# Side-chain changes in a nanobody against a Nitrosomonas DOMON domain-containing protein

Target, a DOMON domain-containing protein from Nitrosomonas (possibly a single domain of it): MKKLYLFVLLSLFSITSQAAGQFDGIYMISINGSVTNYVTLHENANTSQMIAAIIDPDPDTTWMALSGTRIGNTATFATIAGASAMDISLNIRADFNSNNPNPTATIISCVDGVNYSCRFPAGTTLNMIKIF

Starting nanobody (VHH): QVQLVESGGGLVQAGGSLKVSCAASGRTFSLYVMAWFRQAPGKEREFVSGITWDGDTKYADSVKGRFTISRDNTKNTVSLQMDSLKPEDTAVYYCAALYAGFYYSFLEDKKRYWGQGTQVTVSS

Structure prediction before any mutation:
Amino acid sequence: MKKLYLFVLLSLFSITSQAAGQFDGIYMISINGSVTNYVTLHENANTSQMIAAIIDPDPDTTWMALSGTRIGNTATFATIAGASAMDISLNIRADFNSNNPNPTATIISCVDGVNYSCRFPAGTTLNMIKIF
Amino acid sequence: QVQLVESGGGLVQAGGSLKVSCAASGRTFSLYVMAWFRQAPGKEREFVSGITWDGDTKYADSVKGRFTISRDNTKNTVSLQMDSLKPEDTAVYYCAALYAGFYYSFLEDKKRYWGQGTQVTVSS
């Protein structure tokens, strides 16, 4: 009875938990059949912190790094100051689904810089395809 | 990823008109902002006009109202219609493409593809 009760409690706790790194990988963003970006995603095993890099597919182009946190199946990211060549401020929400490996990314806000302009307005939703 | 070839340059009288065109090769043309720059002898290359993938435009003050940029994403071309030409418009005109990911700039020169240029000469 006590051993079975403890086993059931551990099983129930495991069912409801989200493992760190569950959504780690390389993702592809496409618009109208054309790849616009690659995204790398990594979650710290000991915290809720996540790092993302958005990479242009062309050679000799740039990248931007974002940091964020995940709560359940939702993660939010913001541009890391000084970790890219551009001066925009971008905030994104990623929505994961345990039944669908392909999350969505929603632009929460994007503020133009002096030298660079945002491509996507707030409210834009982009489909991400996990490729690795 | 993209190669650019300009055409349509030539000699024109002051007050006249000329159209320069740029053909791009590549299936991702609609993902680039396109621009025209020019360089006169002994001067630095300067921005003339730019156009986004979806048709938003920018012009240098010196050409605003006289020049019109356009693009055709089905033909992979960008064009600059130049009206009311002045001798100071004499320059080599360069087509430029910059990949537009989550951000873009008409003025960023380090991440830009360039054509070889076409000469425009405006005689007085």
């Amino acid at each position: 009875m006590k051993k079975l009760y403890l086993f059931v409690l551990l099983s129930l706790f495991s069912i409801t938990s989200q493992a760190a790194g569950q959504f780690d990988g390389i993702y592809m963003i496409s618009i109208n059949g054309s790849v616009t970006n690659y995204v790398t995603l990594h979650e710290n095993a000991n915290t809720s912190q996540m790092i993302a890099a958005i990479i242009d597919p062309d050679p000799d182009t740039t990248w931007m790094a974002l940091s964020g946190t995940r709560i359940g199946n939702t993660a939010t990211f913001a541009t890391i100051a000084g970790a890219s060549a551009m001066d925009i401020s971008l905030n994104i929400r990623a929505d994961f689904n345990s039944n669908n490996p392909n999350p969505t990314a929603t632009i929460i806000s994007c503020v133009d810089g002096v030298n660079y302009s945002c491509r996507f307005p707030a409210g834009t939703t982009l489909n991400m395809i996990k490729i690795f | 990823q993209v190669q650019l070839v300009e055409s349509g340059g030539g000699l024109v009288q002051a007050g006249g008109s000329l159209k320069v065109s740029c053909a791009a090769s590549g299936r991702t043309f609609s993902l680039y902002v396109m621009a025209w720059f020019r360089q006169a002898p002994g001067k630095e290359r300067e921005f003339v006009s730019g156009i986004t993938w979806d048709g938003d435009t920018k012009y240098a003050d010196s050409v605003k109202g006289r020049f019109t940029i356009s693009r055709d994403n089905t033909k992979n071309t960008v064009s600059l219609q130049m009206d009311s030409l002045k001798p100071e418009d004499t320059a080599v005109y360069y087509c430029a493409a910059l990949y537009a990911g989550f951000y873009y700039s008409f003025l960023e020169d380090k991440k830009r593809y360039w054509g070889q240029g076409t000469q425009v000469t405006v005689s007085s």

The site combined strands and loops of the target. From the starting binder's CDR3, Phe102 lay among target Ile29, Ile54, Leu90, Ile107, Phe120 and Leu126, while its neighbors ran along the target loop from Asn115 to Arg119. Binder Tyr32 and Tyr99 met an acidic loop around target Asp58.

All structures and binding effects reported here were predicted, and none was measured. Residues are numbered sequentially along each chain, not by an antibody scheme. Each mutant was compared with the parent sequence, the best design up to that point.

## 1. Positions 30 and 103

Changing serine 30 to glycine and tyrosine 103 to glycine raised computed binding, and both changes were carried forward. Position 30, in CDR1, had no lasting target contact in either form. In CDR3, Tyr103 had hydrogen-bonded to target Asp56 and rested against Thr62, Met64, Met86, Ile88 and Tyr116, whereas glycine only grazed the surface. Relief of crowding or added backbone freedom may have outweighed those losses, but neither change can be credited alone.

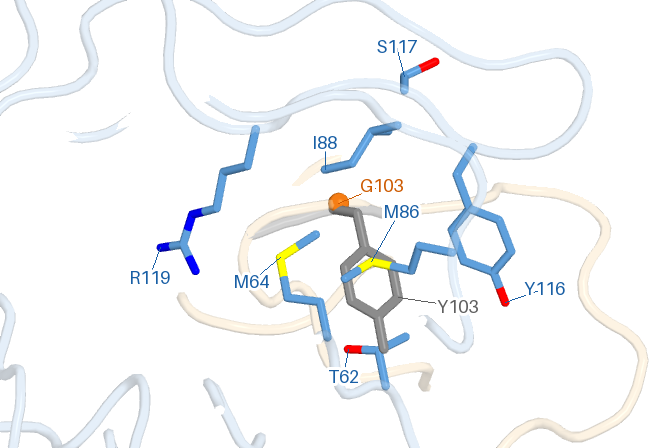
Tyrosine 103 to glycine near target Met64, Met86, Ile88 and Tyr116, with the old side chain gray, the new residue orange and target residues blue. Each close-up shows one of several predicted models, with close polar atoms joined by dashes; the text counts only contacts that most of the models share.

## 2. Position 103

The glycine 103 to phenylalanine mutant ranked lower and was dropped. The ring settled against target Met64, Met86 and Ile88, but binder Tyr113 lost its packing against target Asp58. Although nonpolar residues suit an aromatic partner, the CDR3 loop may have fitted better with no side chain here.

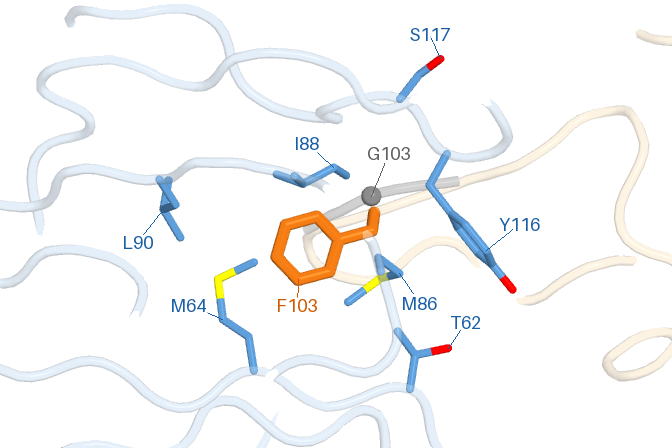
Glycine 103 to phenylalanine, with target Met64, Met86 and Ile88.

## 3. Position 107

Computed binding went up with leucine 107 to lysine, which joined the parent sequence. The leucine had made no persistent contact from this CDR3 position. Lysine lay against target Asn115, and binder Lys110 now reached target Asn115 and Tyr116. A long, polar side chain plausibly suited this polar loop better.

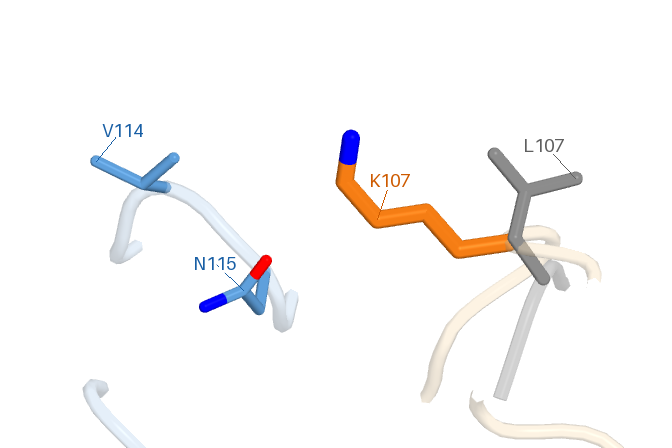
Leucine 107 to lysine beside target Val114 and Asn115.

## 4. Position 101

Glycine 101 to tryptophan was predicted to weaken binding greatly and was not kept. This CDR3 glycine had only brushed target Asn37, Asp56, Arg119 and Phe120. The indole pressed against target Asn37, Ile54, Thr62, Trp63, Met64 and Met86, while binder Phe102 lost touch with Asn37 and Met64. The new ring probably competed with its neighbor for space.

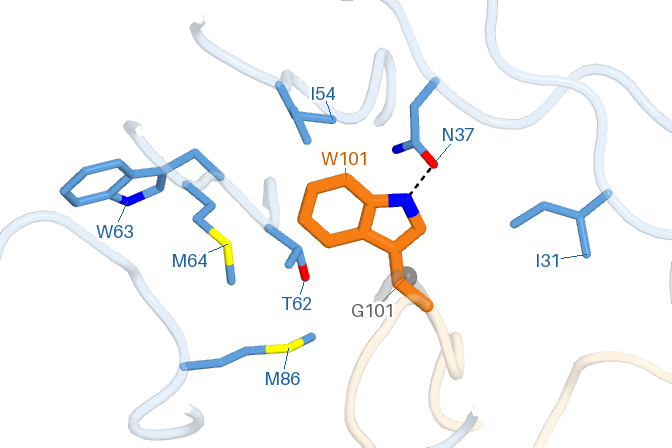
Glycine 101 to tryptophan among target Asn37, Ile54, Trp63 and Met64.

## 5. Position 103

With glycine 103 to leucine, the design ranked far lower and was discarded. The mutant could not be placed reliably on the target, so no contacts could be assigned. Leucine is smaller than phenylalanine yet fared worse, suggesting that shape or backbone freedom mattered as well as bulk.

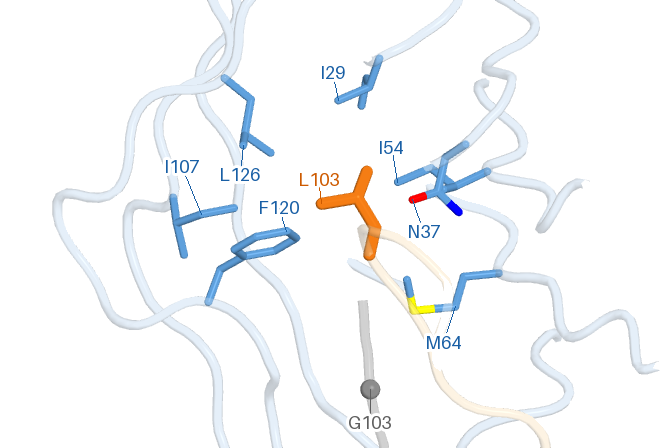
Glycine 103 to leucine, with the mutant laid onto the parent's pose and target Ile54, Met64 and Phe120 drawn.

## 6. Positions 101 and 105

Together, glycine 101 to phenylalanine and serine 105 to lysine sent computed binding sharply down, and neither was retained. Phe101 reached target Ile29, Asn37, Phe120 and Leu126, all partners of binder Phe102, which lost Asn37. In place of the CDR3 serine, Lys105 lay against target Asn115 and Tyr116 but gave up the hydrogen bond to the Asn115 backbone. Binder Lys107 and Lys110 also left that asparagine. Either change could have caused the decline.

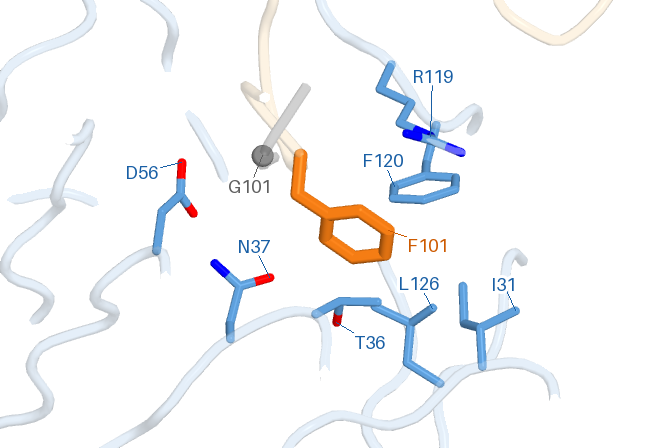
Glycine 101 to phenylalanine, with target Asn37, Arg119, Phe120 and Leu126.

## 7. Position 53

Tryptophan 53 to leucine, in CDR2, ranked lower, so tryptophan stayed. Both side chains rested on target Arg119, but leucine lacks the broad aromatic face that can stack with a guanidinium group, a likely reason for the drop. A new salt bridge from binder Arg27 to target Asp58 did not compensate.

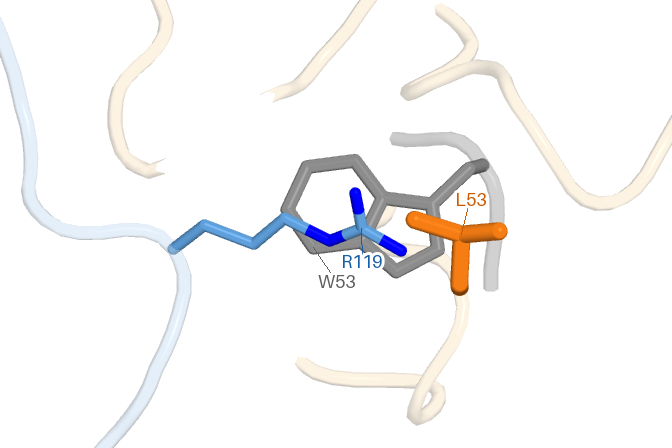
Tryptophan 53 to leucine next to target Arg119.

## 8. Position 53

Tryptophan 53 to lysine lowered computed binding steeply and was set aside. Lysine held no lasting contact with the target, perhaps because Arg119 repelled its positive charge. Elsewhere, binder Lys110 lost target Asn115, and binder Arg112 lost its packing against target Asp60.

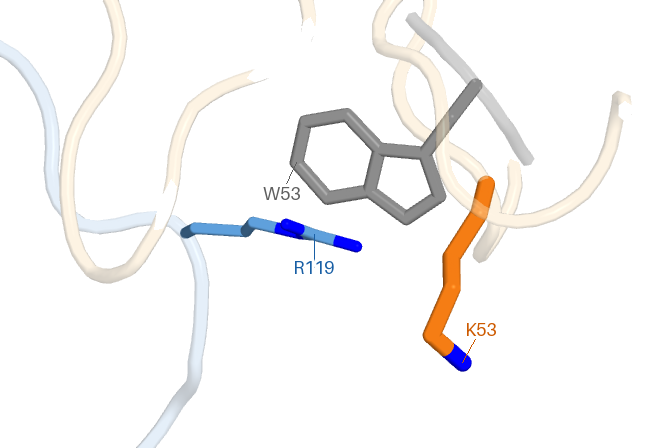
Tryptophan 53 to lysine, with target Arg119.

## 9. Position 53

Tryptophan 53 to histidine was predicted to weaken binding, leaving the parent sequence unchanged. The smaller ring only skimmed target Arg119, although binder Leu31 gained a backbone hydrogen bond to that residue. Taken with leucine and lysine, this suggested that the arginine favored a large aromatic surface.

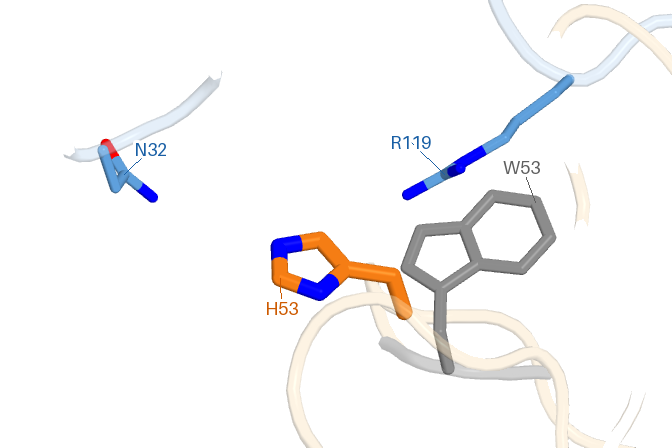
Tryptophan 53 to histidine near target Asn32 and Arg119.

## 10. Position 112

The arginine 112 to leucine mutant ranked much lower and went no further. Late in CDR3, the arginine had lain against target Asp60 and formed a salt bridge with it. The shorter, uncharged leucine made no sustained contact, so the lost charge pair was the likeliest cause.

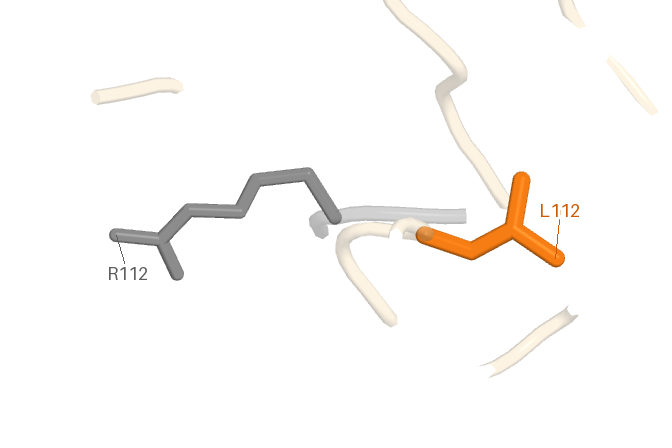
Arginine 112 to leucine, with the parent laid onto the mutant's pose and no target residue close enough to draw.

## 11. Positions 102 and 104

Phenylalanine 102 to tryptophan with tyrosine 104 to valine caused a large fall in computed binding, and both were dropped. The mutant's position on the target was uncertain. In the parent sequence, Phe102 had filled the hydrophobic pocket and Tyr104 had covered target Ser117, Cys118 and Arg119, each also forming a backbone hydrogen bond to that loop. Tryptophan may have been too large or valine too short, but the effects could not be separated.

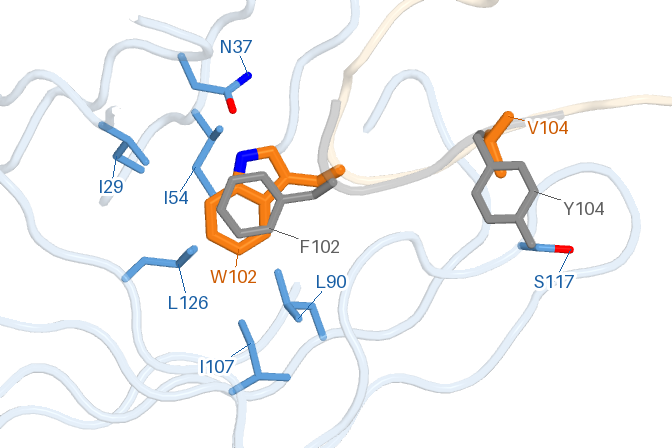
Phenylalanine 102 to tryptophan and tyrosine 104 to valine, with target Ile29, Ile54, Leu90, Ile107 and Ser117.

## 12. Position 111

Lysine 111 to leucine was predicted to strengthen binding and became part of the parent sequence. This CDR3 lysine had touched target Thr61 and Thr62 in the starting design, but by now it had no regular partner, and leucine found none. The only difference was that binder Leu31 left target Thr36, so the contacts did not explain the gain.

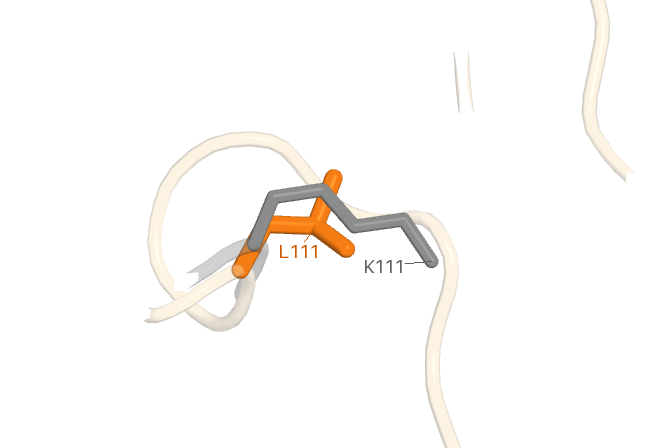
Lysine 111 to leucine, with no target residue near enough to be drawn.

## 13. Position 104

Computed binding went down for tyrosine 104 to glutamate, and tyrosine was kept. Glutamate preserved the backbone hydrogen bond to target Ser117 and still touched Arg119, but no longer lay across Ser117 and Cys118. It formed no salt bridge with the arginine. Coverage by a flat ring seemed more useful here than an opposite charge.

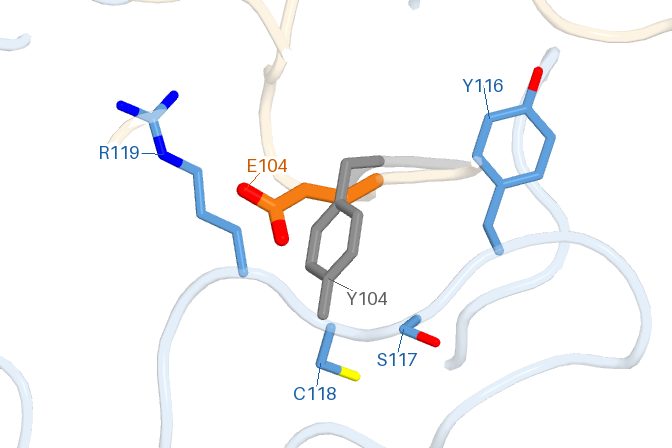
Tyrosine 104 to glutamate along target Ser117, Cys118 and Arg119.

## 14. Position 105

Serine 105 to tyrosine ranked far below the parent sequence and was not adopted. Serine had hydrogen-bonded to the backbone of target Asn115 and touched Tyr116. Tyrosine contacted both and also hydrogen-bonded to Asn115, but binder Lys107 and Lys110 lost that residue, as they had in the mutant carrying Lys105. A large side chain here probably displaced them.

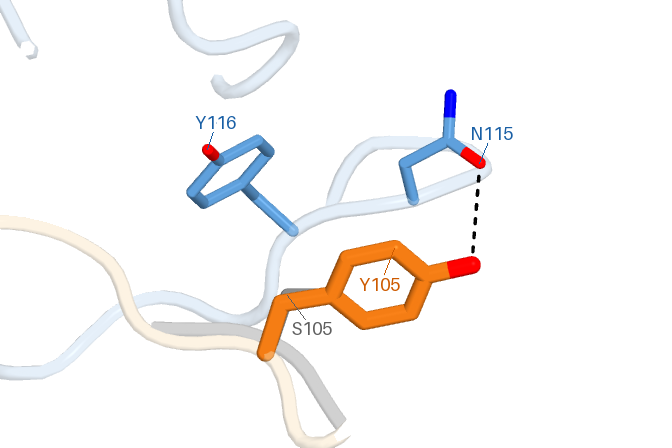
Serine 105 to tyrosine beside target Asn115 and Tyr116.

## 15. Positions 32 and 99

Combining tyrosine 32 to arginine with tyrosine 99 to arginine lowered computed binding, and neither was carried forward. In CDR1, Arg32 turned a hydrogen bond with target Asp58 into a salt bridge. In CDR3, Tyr99 had hydrogen-bonded to the backbone of target Val35 and Thr36 and nestled against Thr36, Asp56, Pro57 and Asp58, whereas Arg99 touched only Asp60. Binder Tyr113 also lost its hydrogen bond to target Asp58. The lost tyrosine contacts may have outweighed the new charge pair, though neither change was tested alone.

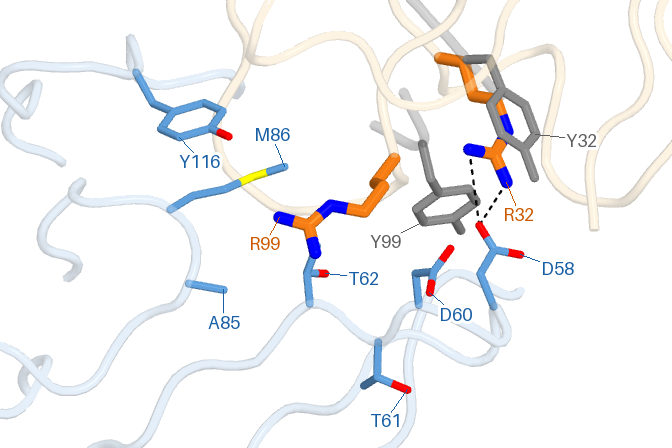
Tyrosine 99 to arginine and tyrosine 32 to arginine near target Asp58, Asp60 and Thr61.

## Final design and what the target favors

The best design carried serine 30 to glycine, tyrosine 103 to glycine, leucine 107 to lysine and lysine 111 to leucine. It ranked far above the starting nanobody, and its interface was predicted with confidence.

Final sequence: QVQLVESGGGLVQAGGSLKVSCAASGRTFGLYVMAWFRQAPGKEREFVSGITWDGDTKYADSVKGRFTISRDNTKNTVSLQMDSLKPEDTAVYYCAALYAGFGYSFKEDKLRYWGQGTQVTVSS

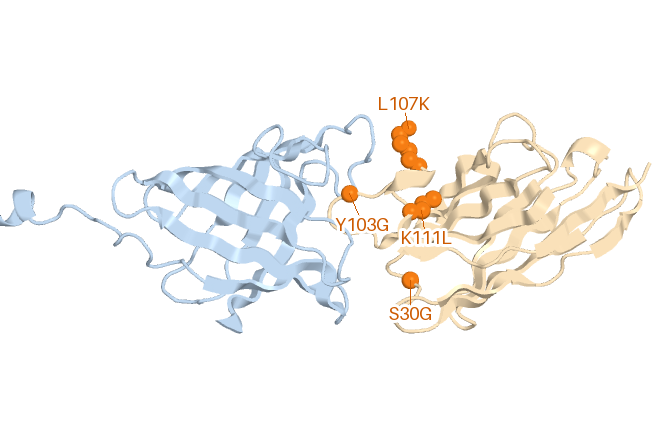
The final complex, with the target pale blue, the binder pale orange and the side chains that differ from the start as orange spheres.

The predictions favored a binder with Phe102 in the target's hydrophobic pocket, flanked by glycines at 101 and 103, and with backbone hydrogen bonds from Ala100, Phe102 and Tyr104 to target Arg119 and Ser117. That target loop was best matched by broad aromatics at binder 53 and 104, a small hydrogen-bonding serine at 105, and lysines at 107 and 110 beside target Asn115. At the acidic loop, the preferred arrangement placed binder Arg112 against target Asp60, and binder Tyr32, Tyr99 and Tyr113 around target Asp58. Leucine was favored over lysine at binder 111, for no evident reason.

The predictions argued against bulk at binder 101, 103 or 105, replacing Trp53, or removing the charge at 112. Extra contacts or complementary charges did not help where they came at the cost of existing packing.